Q: What is the target, and where does the binder sit?

A: It is the Lsr2 protein from Pseudonocardia, possibly just one domain of it. A helical minibinder of 63 residues lies against a site formed by several helices, the loops between them and a stretch near the N-terminus. All structures and binding effects here come from computation, and none is measured in a laboratory.

Q: The target sequence is: MSDNSISVNDWSEPEQDLVPLTRGEAVELIAEQTGRSREVAESMVRDYLDDTSTRLGYSVHRWGLDSGDVAEIRRDYEWIDYEAGENPADARARAAVNAAGWATTAAAVDREHSPGYTARADLQAAMWAERAEDGWSA

The starting binder is: MEEVRRLIRELAESEPNPANRKALLYMAEDPEDLEAAARVLKSGSERTWRFLIRFVRRELRRR

Predicted starting complex, target first:
Amino acid sequence: MSDNSISVNDWSEPEQDLVPLTRGEAVELIAEQTGRSREVAESMVRDYLDDTSTRLGYSVHRWGLDSGDVAEIRRDYEWIDYEAGENPADARARAAVNAAGWATTAAAVDREHSPGYTARADLQAAMWAERAEDGWSA
Amino acid sequence: MEEVRRLIRELAESEPNPANRKALLYMAEDPEDLEAAARVLKSGSERTWRFLIRFVRRELRRR
Repeated sequence: MSDNSISVNDWSEPEQDLVPLTRGEAVELIAEQTGRSREVAESMVRDYLDDTSTRLGYSVHRWGLDSGDVAEIRRDYEWIDYEAGENPADARARAAVNAAGWATTAAAVDREHSPGYTARADLQAAMWAERAEDGWSA
Repeated sequence: MEEVRRLIRELAESEPNPANRKALLYMAEDPEDLEAAARVLKSGSERTWRFLIRFVRRELRRR
């Protein structure tokens, strides 16, 4: 029996004032905030809605968005190399490789002698592992 | 679906954020939202759950 059971109570949306946005407004805001092209921002929003639609089992592409969605889109898709033609599935595979590489680094570091390097390697492994599983955790 | 409705009402009882609590209670009673919630709970997607909550919060503000 796994000790890592996930509780839905941990899924609570943070309290904050959320600003309603049309899809076009969300795209423009993301392009502005990230400095990336409008085409890349459109791809980020599209992939977010595609992934969300898959999880819900029906299309949410016509649903409105808000500033909470923009924050999640940036968190989960901004790191993807859209300019190189990378899609989310390929990006997550790359993140899994990076996570494994950092885990290997962390295991090889003398933790007693090099605690700073150990902490950095652990943080990198965790970040890439999260990216590898983002949006698809069961 | 009654099991899912009961779970959502329990989540609402422990939810500290008033806007989230309202959304959860509404989702427990609205058939379309309840069906969406059931699908998300089966998938285990936290991000999709937050998406659904934000959507319901926006709908409630319109009313």

Each mutant is compared with the incumbent, the best design so far. What does F51W do in the binder's fourth helix?

A: Phe51 nestles among the target's Tyr48, Thr52, Leu56, Val60, Trp63 and Asp69. With tryptophan, predicted affinity decreases sharply, and no reliable binding arrangement emerges. The larger ring system probably overfills this mostly hydrophobic pocket.

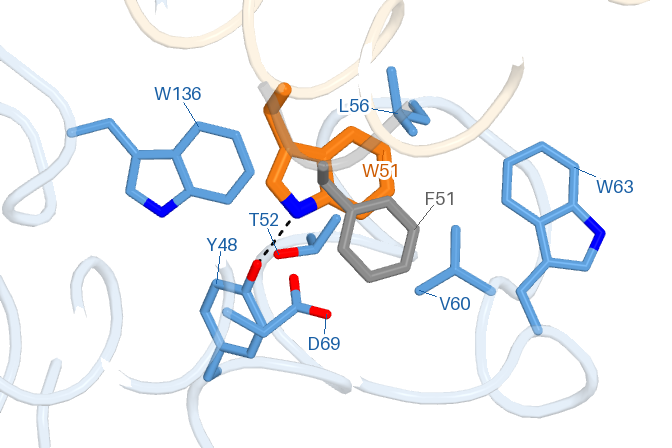
F51W near target Tyr48, Leu56 and Trp63, with the old side chain gray, the new one orange and target residues blue. Each close-up shows one of several predicted models, with close polar atoms joined by dashes; a bond that most other predictions lack is treated as absent in the text.

Q: What about N17S, in a binder loop?

A: Asn17 only grazes the target's Glu13, Pro14 and Glu15. The mutant scores far below the incumbent. Serine hydrogen-bonds to target Glu15, and binder Ile53 reaches target Glu13, but binder Val40, Ser45 and Arg54 lose their packing against target Leu56, Arg55 and Asp66, respectively. A shift in the binder's seating may cost more than the new bond supplies.

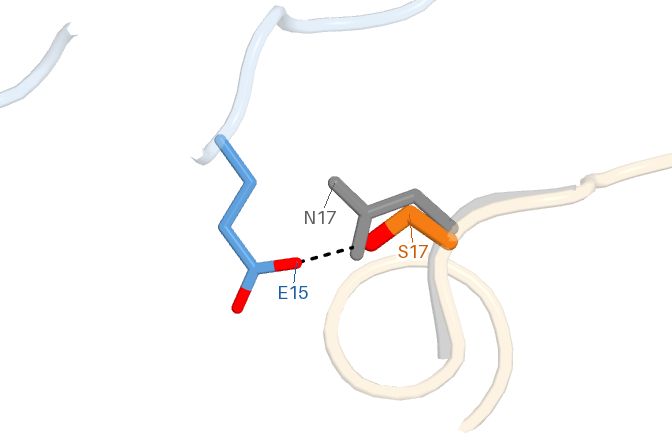
N17S beside target Glu15, with the old binder overlaid on the new pose.

Q: How does F51N fare?

A: It replaces the binder ring lying against target Tyr48, Leu56 and Trp63 with a small polar amide. Predicted binding is greatly reduced, and the binder's placement becomes uncertain. Asparagine likely leaves the pocket underfilled and its hydrogen-bonding groups poorly satisfied.

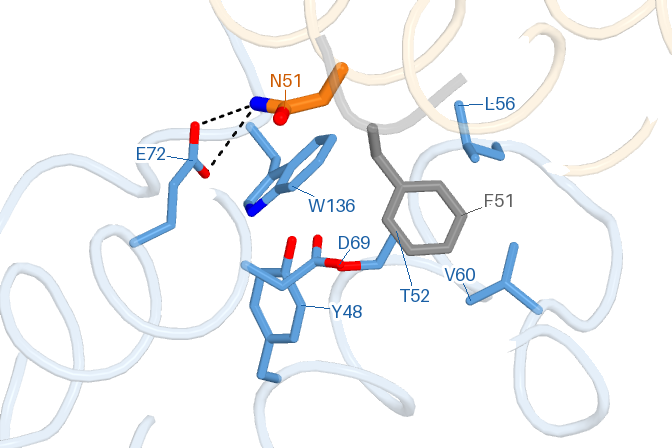
F51N among target Tyr48, Thr52, Leu56 and Val60.

Q: And R57K, in the fourth helix?

A: Binder Arg57 brushes the target's Glu13, Pro14, Gln16 and Leu18. Lysine keeps the charge, yet the mutant scores far below the incumbent, without a dependable model of the complex. Such light contacts do not explain the loss, though arginine's reach and broader hydrogen-bonding tip may matter.

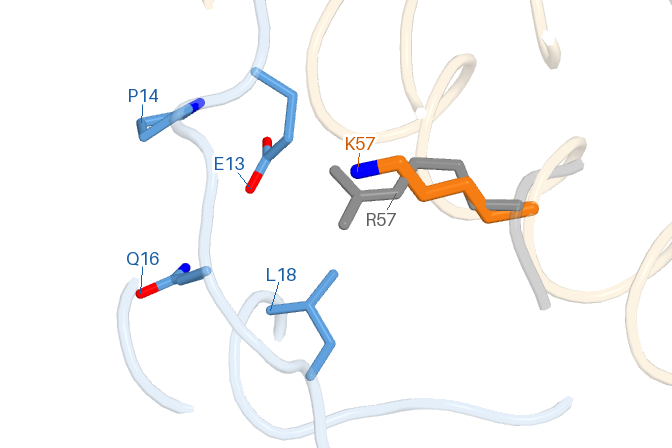
R57K overlaid on the earlier pose, near target Glu13, Pro14, Gln16 and Leu18.

Q: What happens with R58W, one position along?

A: Binder Arg58 forms salt bridges with target Asp66 and Asp69, hydrogen-bonds to the Gly64 backbone and rests against Leu65. Predicted affinity decreases steeply, and the docking is unresolved. A neutral ring cannot pair with the aspartates, which plausibly accounts for the loss.

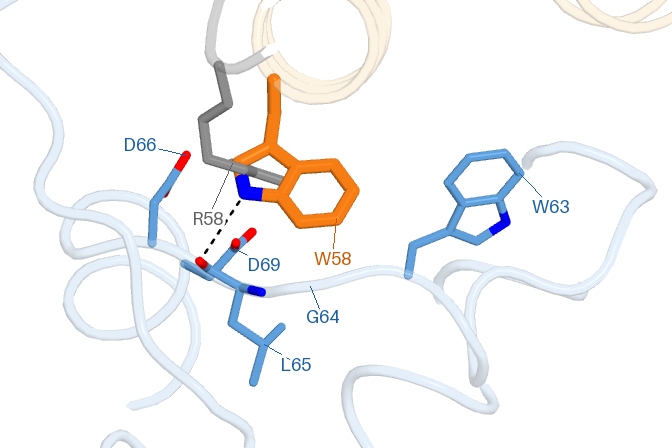
R58W near target Gly64, Leu65, Asp66 and Asp69.

Q: What does R47V do at the start of that helix?

A: Binder Arg47 lies along target Tyr48, Glu72 and Tyr77, hydrogen-bonds to Tyr77 and pairs with Asp51 and Asp76. The valine mutant scores far below the incumbent and has no trustworthy placement. Valine presumably lacks both the length and the charge to engage these residues.

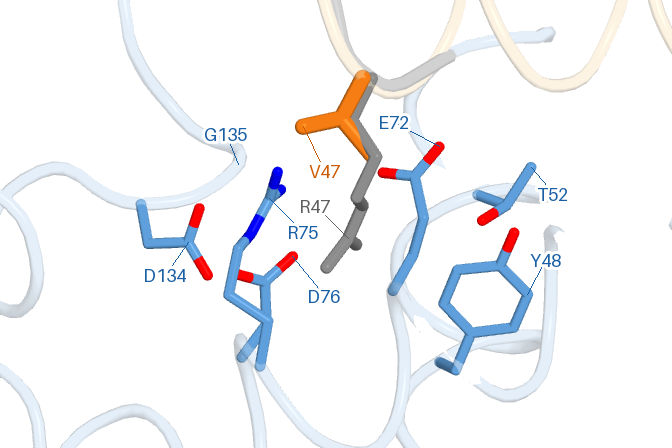
R47V overlaid on the earlier pose, near target Tyr48, Glu72 and Asp76.

Q: What comes of F51Y?

A: It adds a hydroxyl to the binder ring enclosed by target Tyr48, Thr52, Leu56 and Val60. Predicted binding is strongly reduced, leaving the arrangement in doubt. Together with the tryptophan and asparagine results, this suggests a pocket fitted closely to phenylalanine's size and nonpolar character.

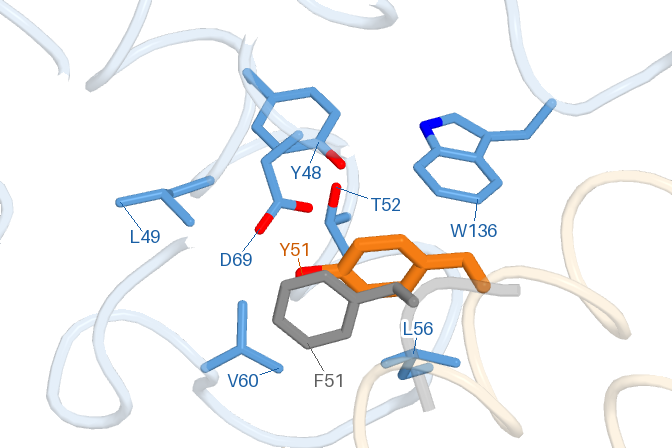
F51Y among target Tyr48, Thr52, Leu56 and Val60.

Q: How about R47W?

A: This puts a large aromatic group where binder Arg47 meets the target's tyrosines and its Asp51 and Asp76. Predicted affinity again decreases greatly, with no settled docking. Since small and large neutral replacements both fare poorly, the position probably needs a positive charge on a long, flexible arm.

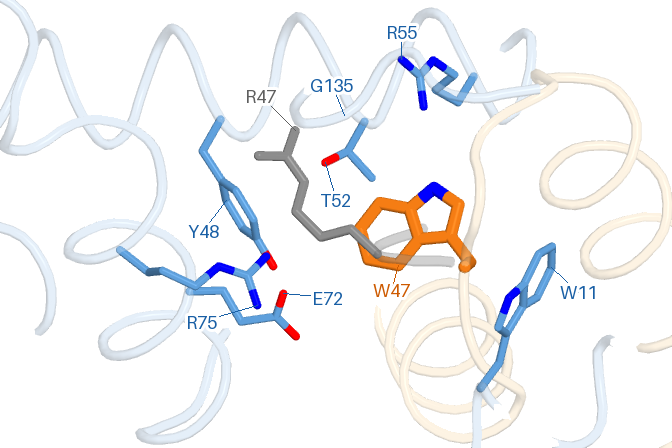
R47W overlaid on the earlier pose, near target Tyr48, Arg55 and Glu72.

Q: What does E15D do, in the loop after the binder's first helix?

A: Binder Glu15 hydrogen-bonds to target Ser12. With aspartate, predicted binding is improved, and this mutant becomes the incumbent. The hydrogen bond survives, while binder Leu41 now touches target Trp11 and binder Arg50 lies against target Ser12 and Glu13. The shorter side chain may draw this part of the target closer.

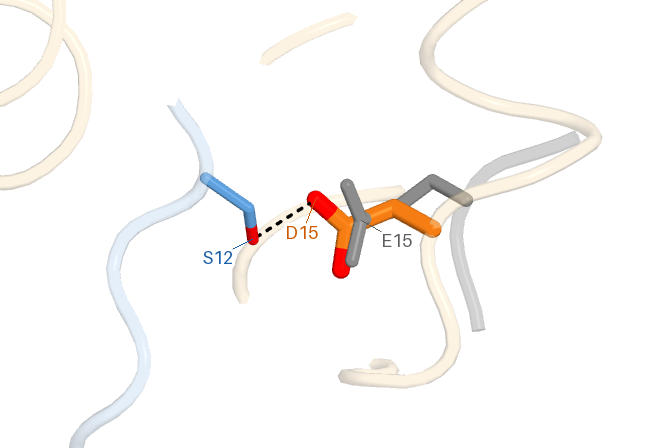
E15D beside target Ser12.

Q: With Asp15 carried forward, what does L41Q do?

A: Leu41, in the binder's third helix, leans on target Trp11. The mutant scores far below the incumbent, and its binding arrangement is unclear. A polar amide is likely a poorer partner for the tryptophan ring, and it might also disturb the binder's own packing.

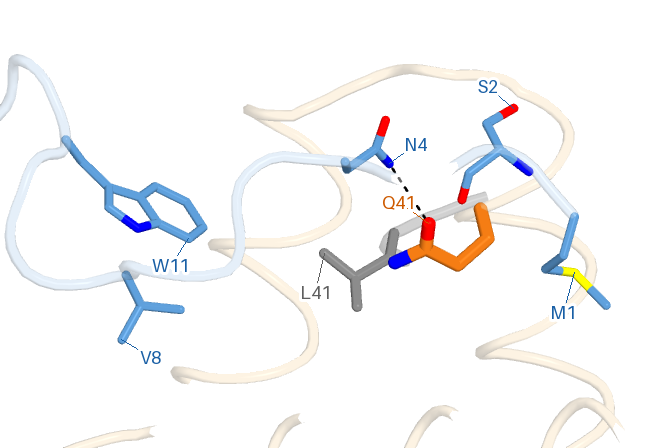
L41Q near target Val8 and Trp11.

Q: And F55Q, back in the fourth helix?

A: Binder Phe55 rests on target Trp63. Predicted affinity decreases, though less drastically. Glutamine still touches Trp63 and adds a hydrogen bond to the target's Gly64 backbone, and binder Arg47 gains a salt bridge to target Asp51. However, binder Leu11 loses target Val8, Arg54 stops packing against target Asp66, and Arg57 loses a hydrogen bond to the target's Glu15 backbone. A flexible amide may hold the helix less steadily than a ring.

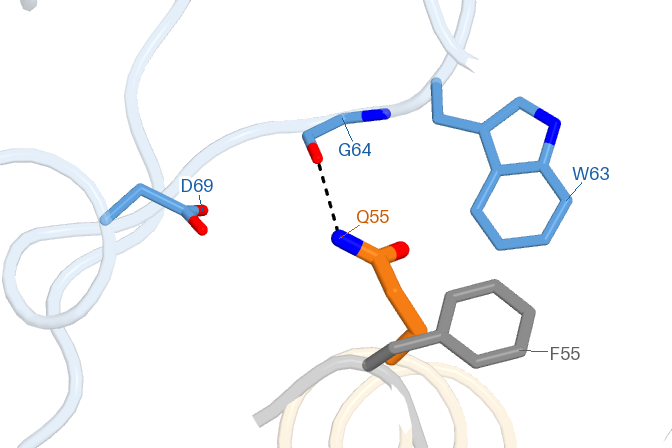
F55Q near target Trp63, Gly64 and Asp69.

Q: What happens with L11Y, in the first helix?

A: Binder Leu11 makes a hydrophobic contact with target Val8. Tyrosine scores far below the incumbent and yields no credible placement. Its rigid ring may suit the small valine patch less well than leucine does.

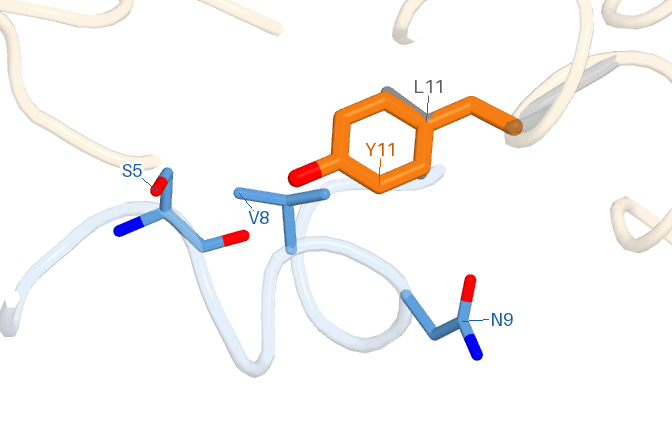
L11Y overlaid on the earlier pose, near target Ser5, Val8 and Asn9.

Q: How does L52I compare?

A: Leu52, in the binder's fourth helix, touches target Leu56. Although isoleucine is the same size, predicted binding is greatly reduced and the docking becomes unreliable. Branching next to the backbone changes the shape and is less favorable in a helix, either of which could be responsible.

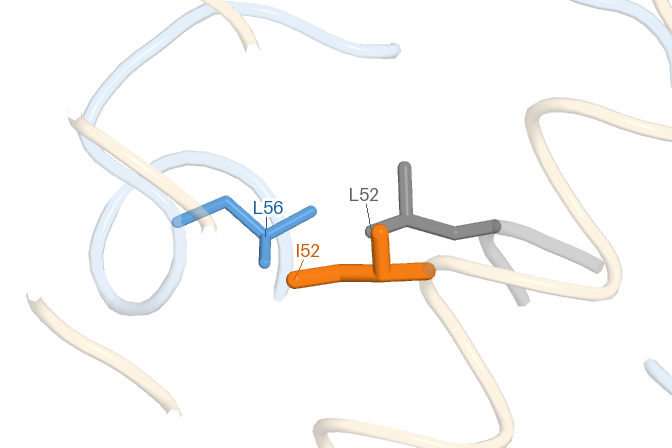
L52I beside target Leu56.

Q: What about R50I?

A: Binder Arg50 lies against target Ser12 and Glu13 and forms a salt bridge with Glu72, while sitting near the like-charged target Arg75. Predicted affinity decreases heavily, with no clear bound arrangement. Losing the salt bridge and the long side chain apparently outweighs any relief from repulsion.

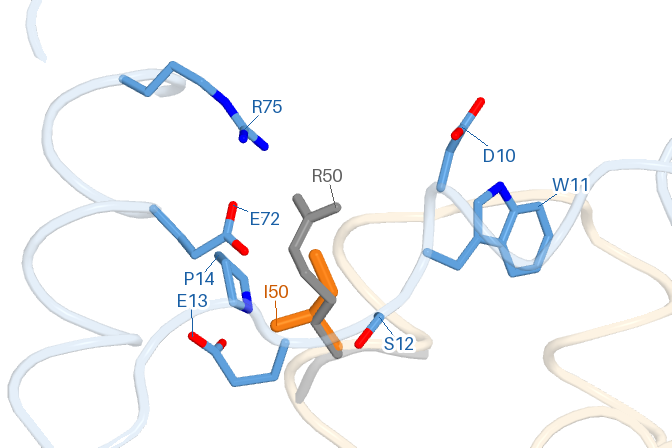
R50I overlaid on the earlier pose, near target Ser12, Glu13, Glu72 and Arg75.

Q: And R58L?

A: Binder Arg58 engages the target's Gly64 backbone, Leu65, Asp66 and Asp69. The leucine mutant scores far below the incumbent and cannot be placed with assurance. As with tryptophan, a hydrophobic surface seems unable to stand in for the charge pairing and hydrogen bond.

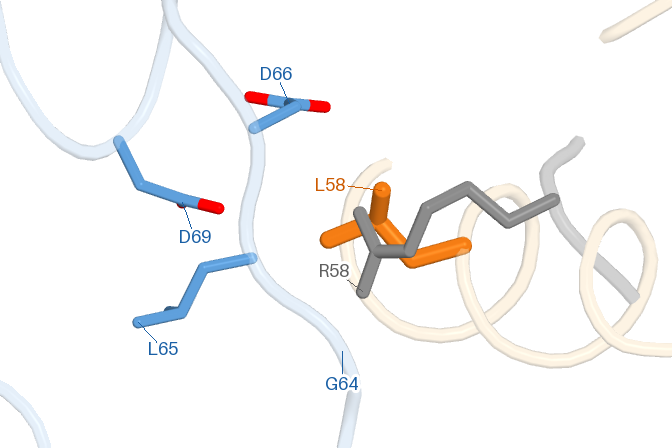
R58L near target Gly64, Leu65, Asp66 and Asp69.

Q: What does L11W do?

A: It puts a still larger ring where binder Leu11 meets target Val8. Predicted binding is reduced, though less than with tyrosine. The tryptophan keeps Val8, reaches the target's Trp11 and hydrogen-bonds to its Asn9. Binder Arg50 trades packing on target Ser12 and Glu13 for hydrogen bonds to the Asp10 and Ser12 backbones, and binder Leu52 loses target Leu56. Both aromatic replacements may disturb the fit, with tryptophan's added contacts partly compensating.

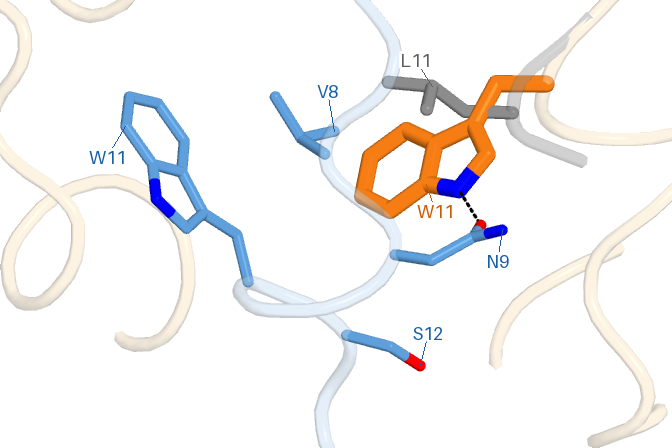
L11W near target Val8, Asn9, Trp11 and Ser12.

Q: How does F55H fare?

A: It exchanges the binder's phenyl ring against target Trp63 for a smaller, polar ring. Predicted affinity increases, making this the incumbent, with Asp15 retained. Histidine keeps the Trp63 contact, and binder Leu52 now reaches Trp63 too. It may preserve a flat stacking face that glutamine lacks, while leaving Leu52 more room than phenylalanine does.

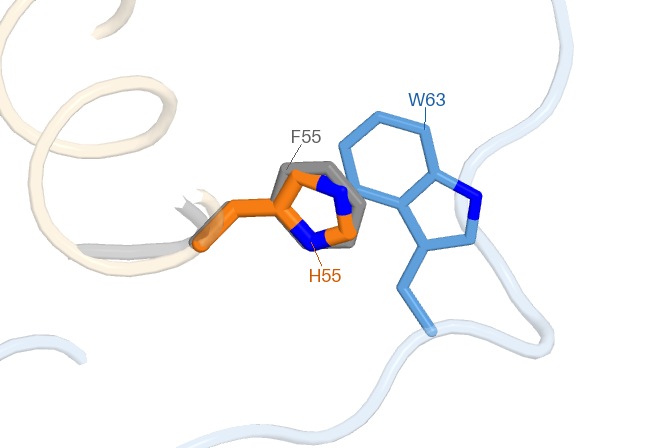
F55H beside target Trp63.

Q: With His55 also in place, what does R54I do?

A: Binder Arg54 forms salt bridges with target Glu13, Asp66, Asp69 and Glu72, hydrogen-bonds to Tyr48 and touches Leu18 and Gly68. This mutant scores far below the incumbent, and no convincing complex emerges. Isoleucine probably leaves the clustered acids without a countercharge.

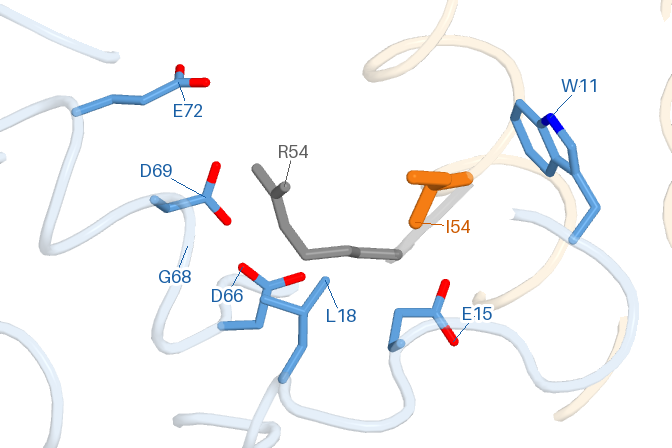
R54I near target Leu18, Asp66, Asp69 and Glu72.

Q: Which design comes out best overall?

A: The one carrying E15D and F55H. It scores far above the starting binder, and its interface is modelled with confidence.

Its sequence is: MEEVRRLIRELAESDPNPANRKALLYMAEDPEDLEAAARVLKSGSERTWRFLIRHVRRELRRR

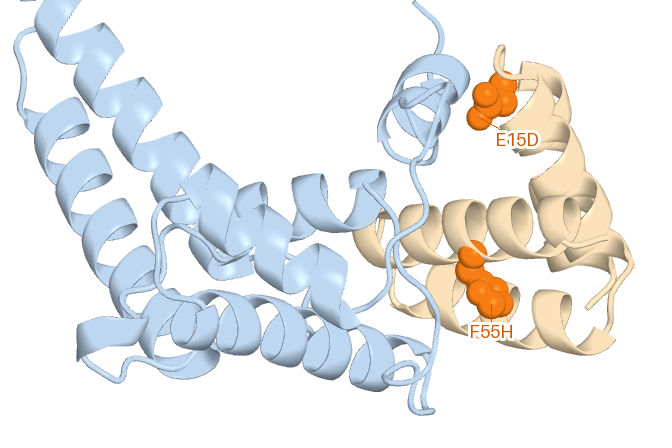
The final complex, with the target pale blue, the binder pale orange and the side chains changed by E15D and F55H as orange spheres.

Q: What does this target want from a binder?

A: The predictions favor a helix that combines a snug hydrophobic anchor with long, positively charged side chains. Binder Phe51 fills the pocket lined by target Tyr48, Leu56, Val60 and Trp63. Around it, binder Arg47 pairs with target Asp76, Arg50 with Glu72, Arg54 with the acidic cluster, and Arg58 with Asp66 and Asp69. Binder Arg57, which in the final model hydrogen-bonds to the backbone of target Glu15 and Gln16, is preferred over lysine.

Beside the anchor, the predictions favor binder Leu52 and the compact ring of His55 against target Trp63. Toward the target's N-terminus, they favor binder Asp15 for target Ser12 and Leu11 for target Val8, with binder Asn17 and Leu41 retained.

They disfavor hydrophobic replacements for the charge-paired arginines, larger or more polar residues at binder position 51, bulky rings at 11, isoleucine at 52 and glutamine at 41 or 55. A new hydrogen bond is not enough to improve predicted binding when contacts elsewhere are lost.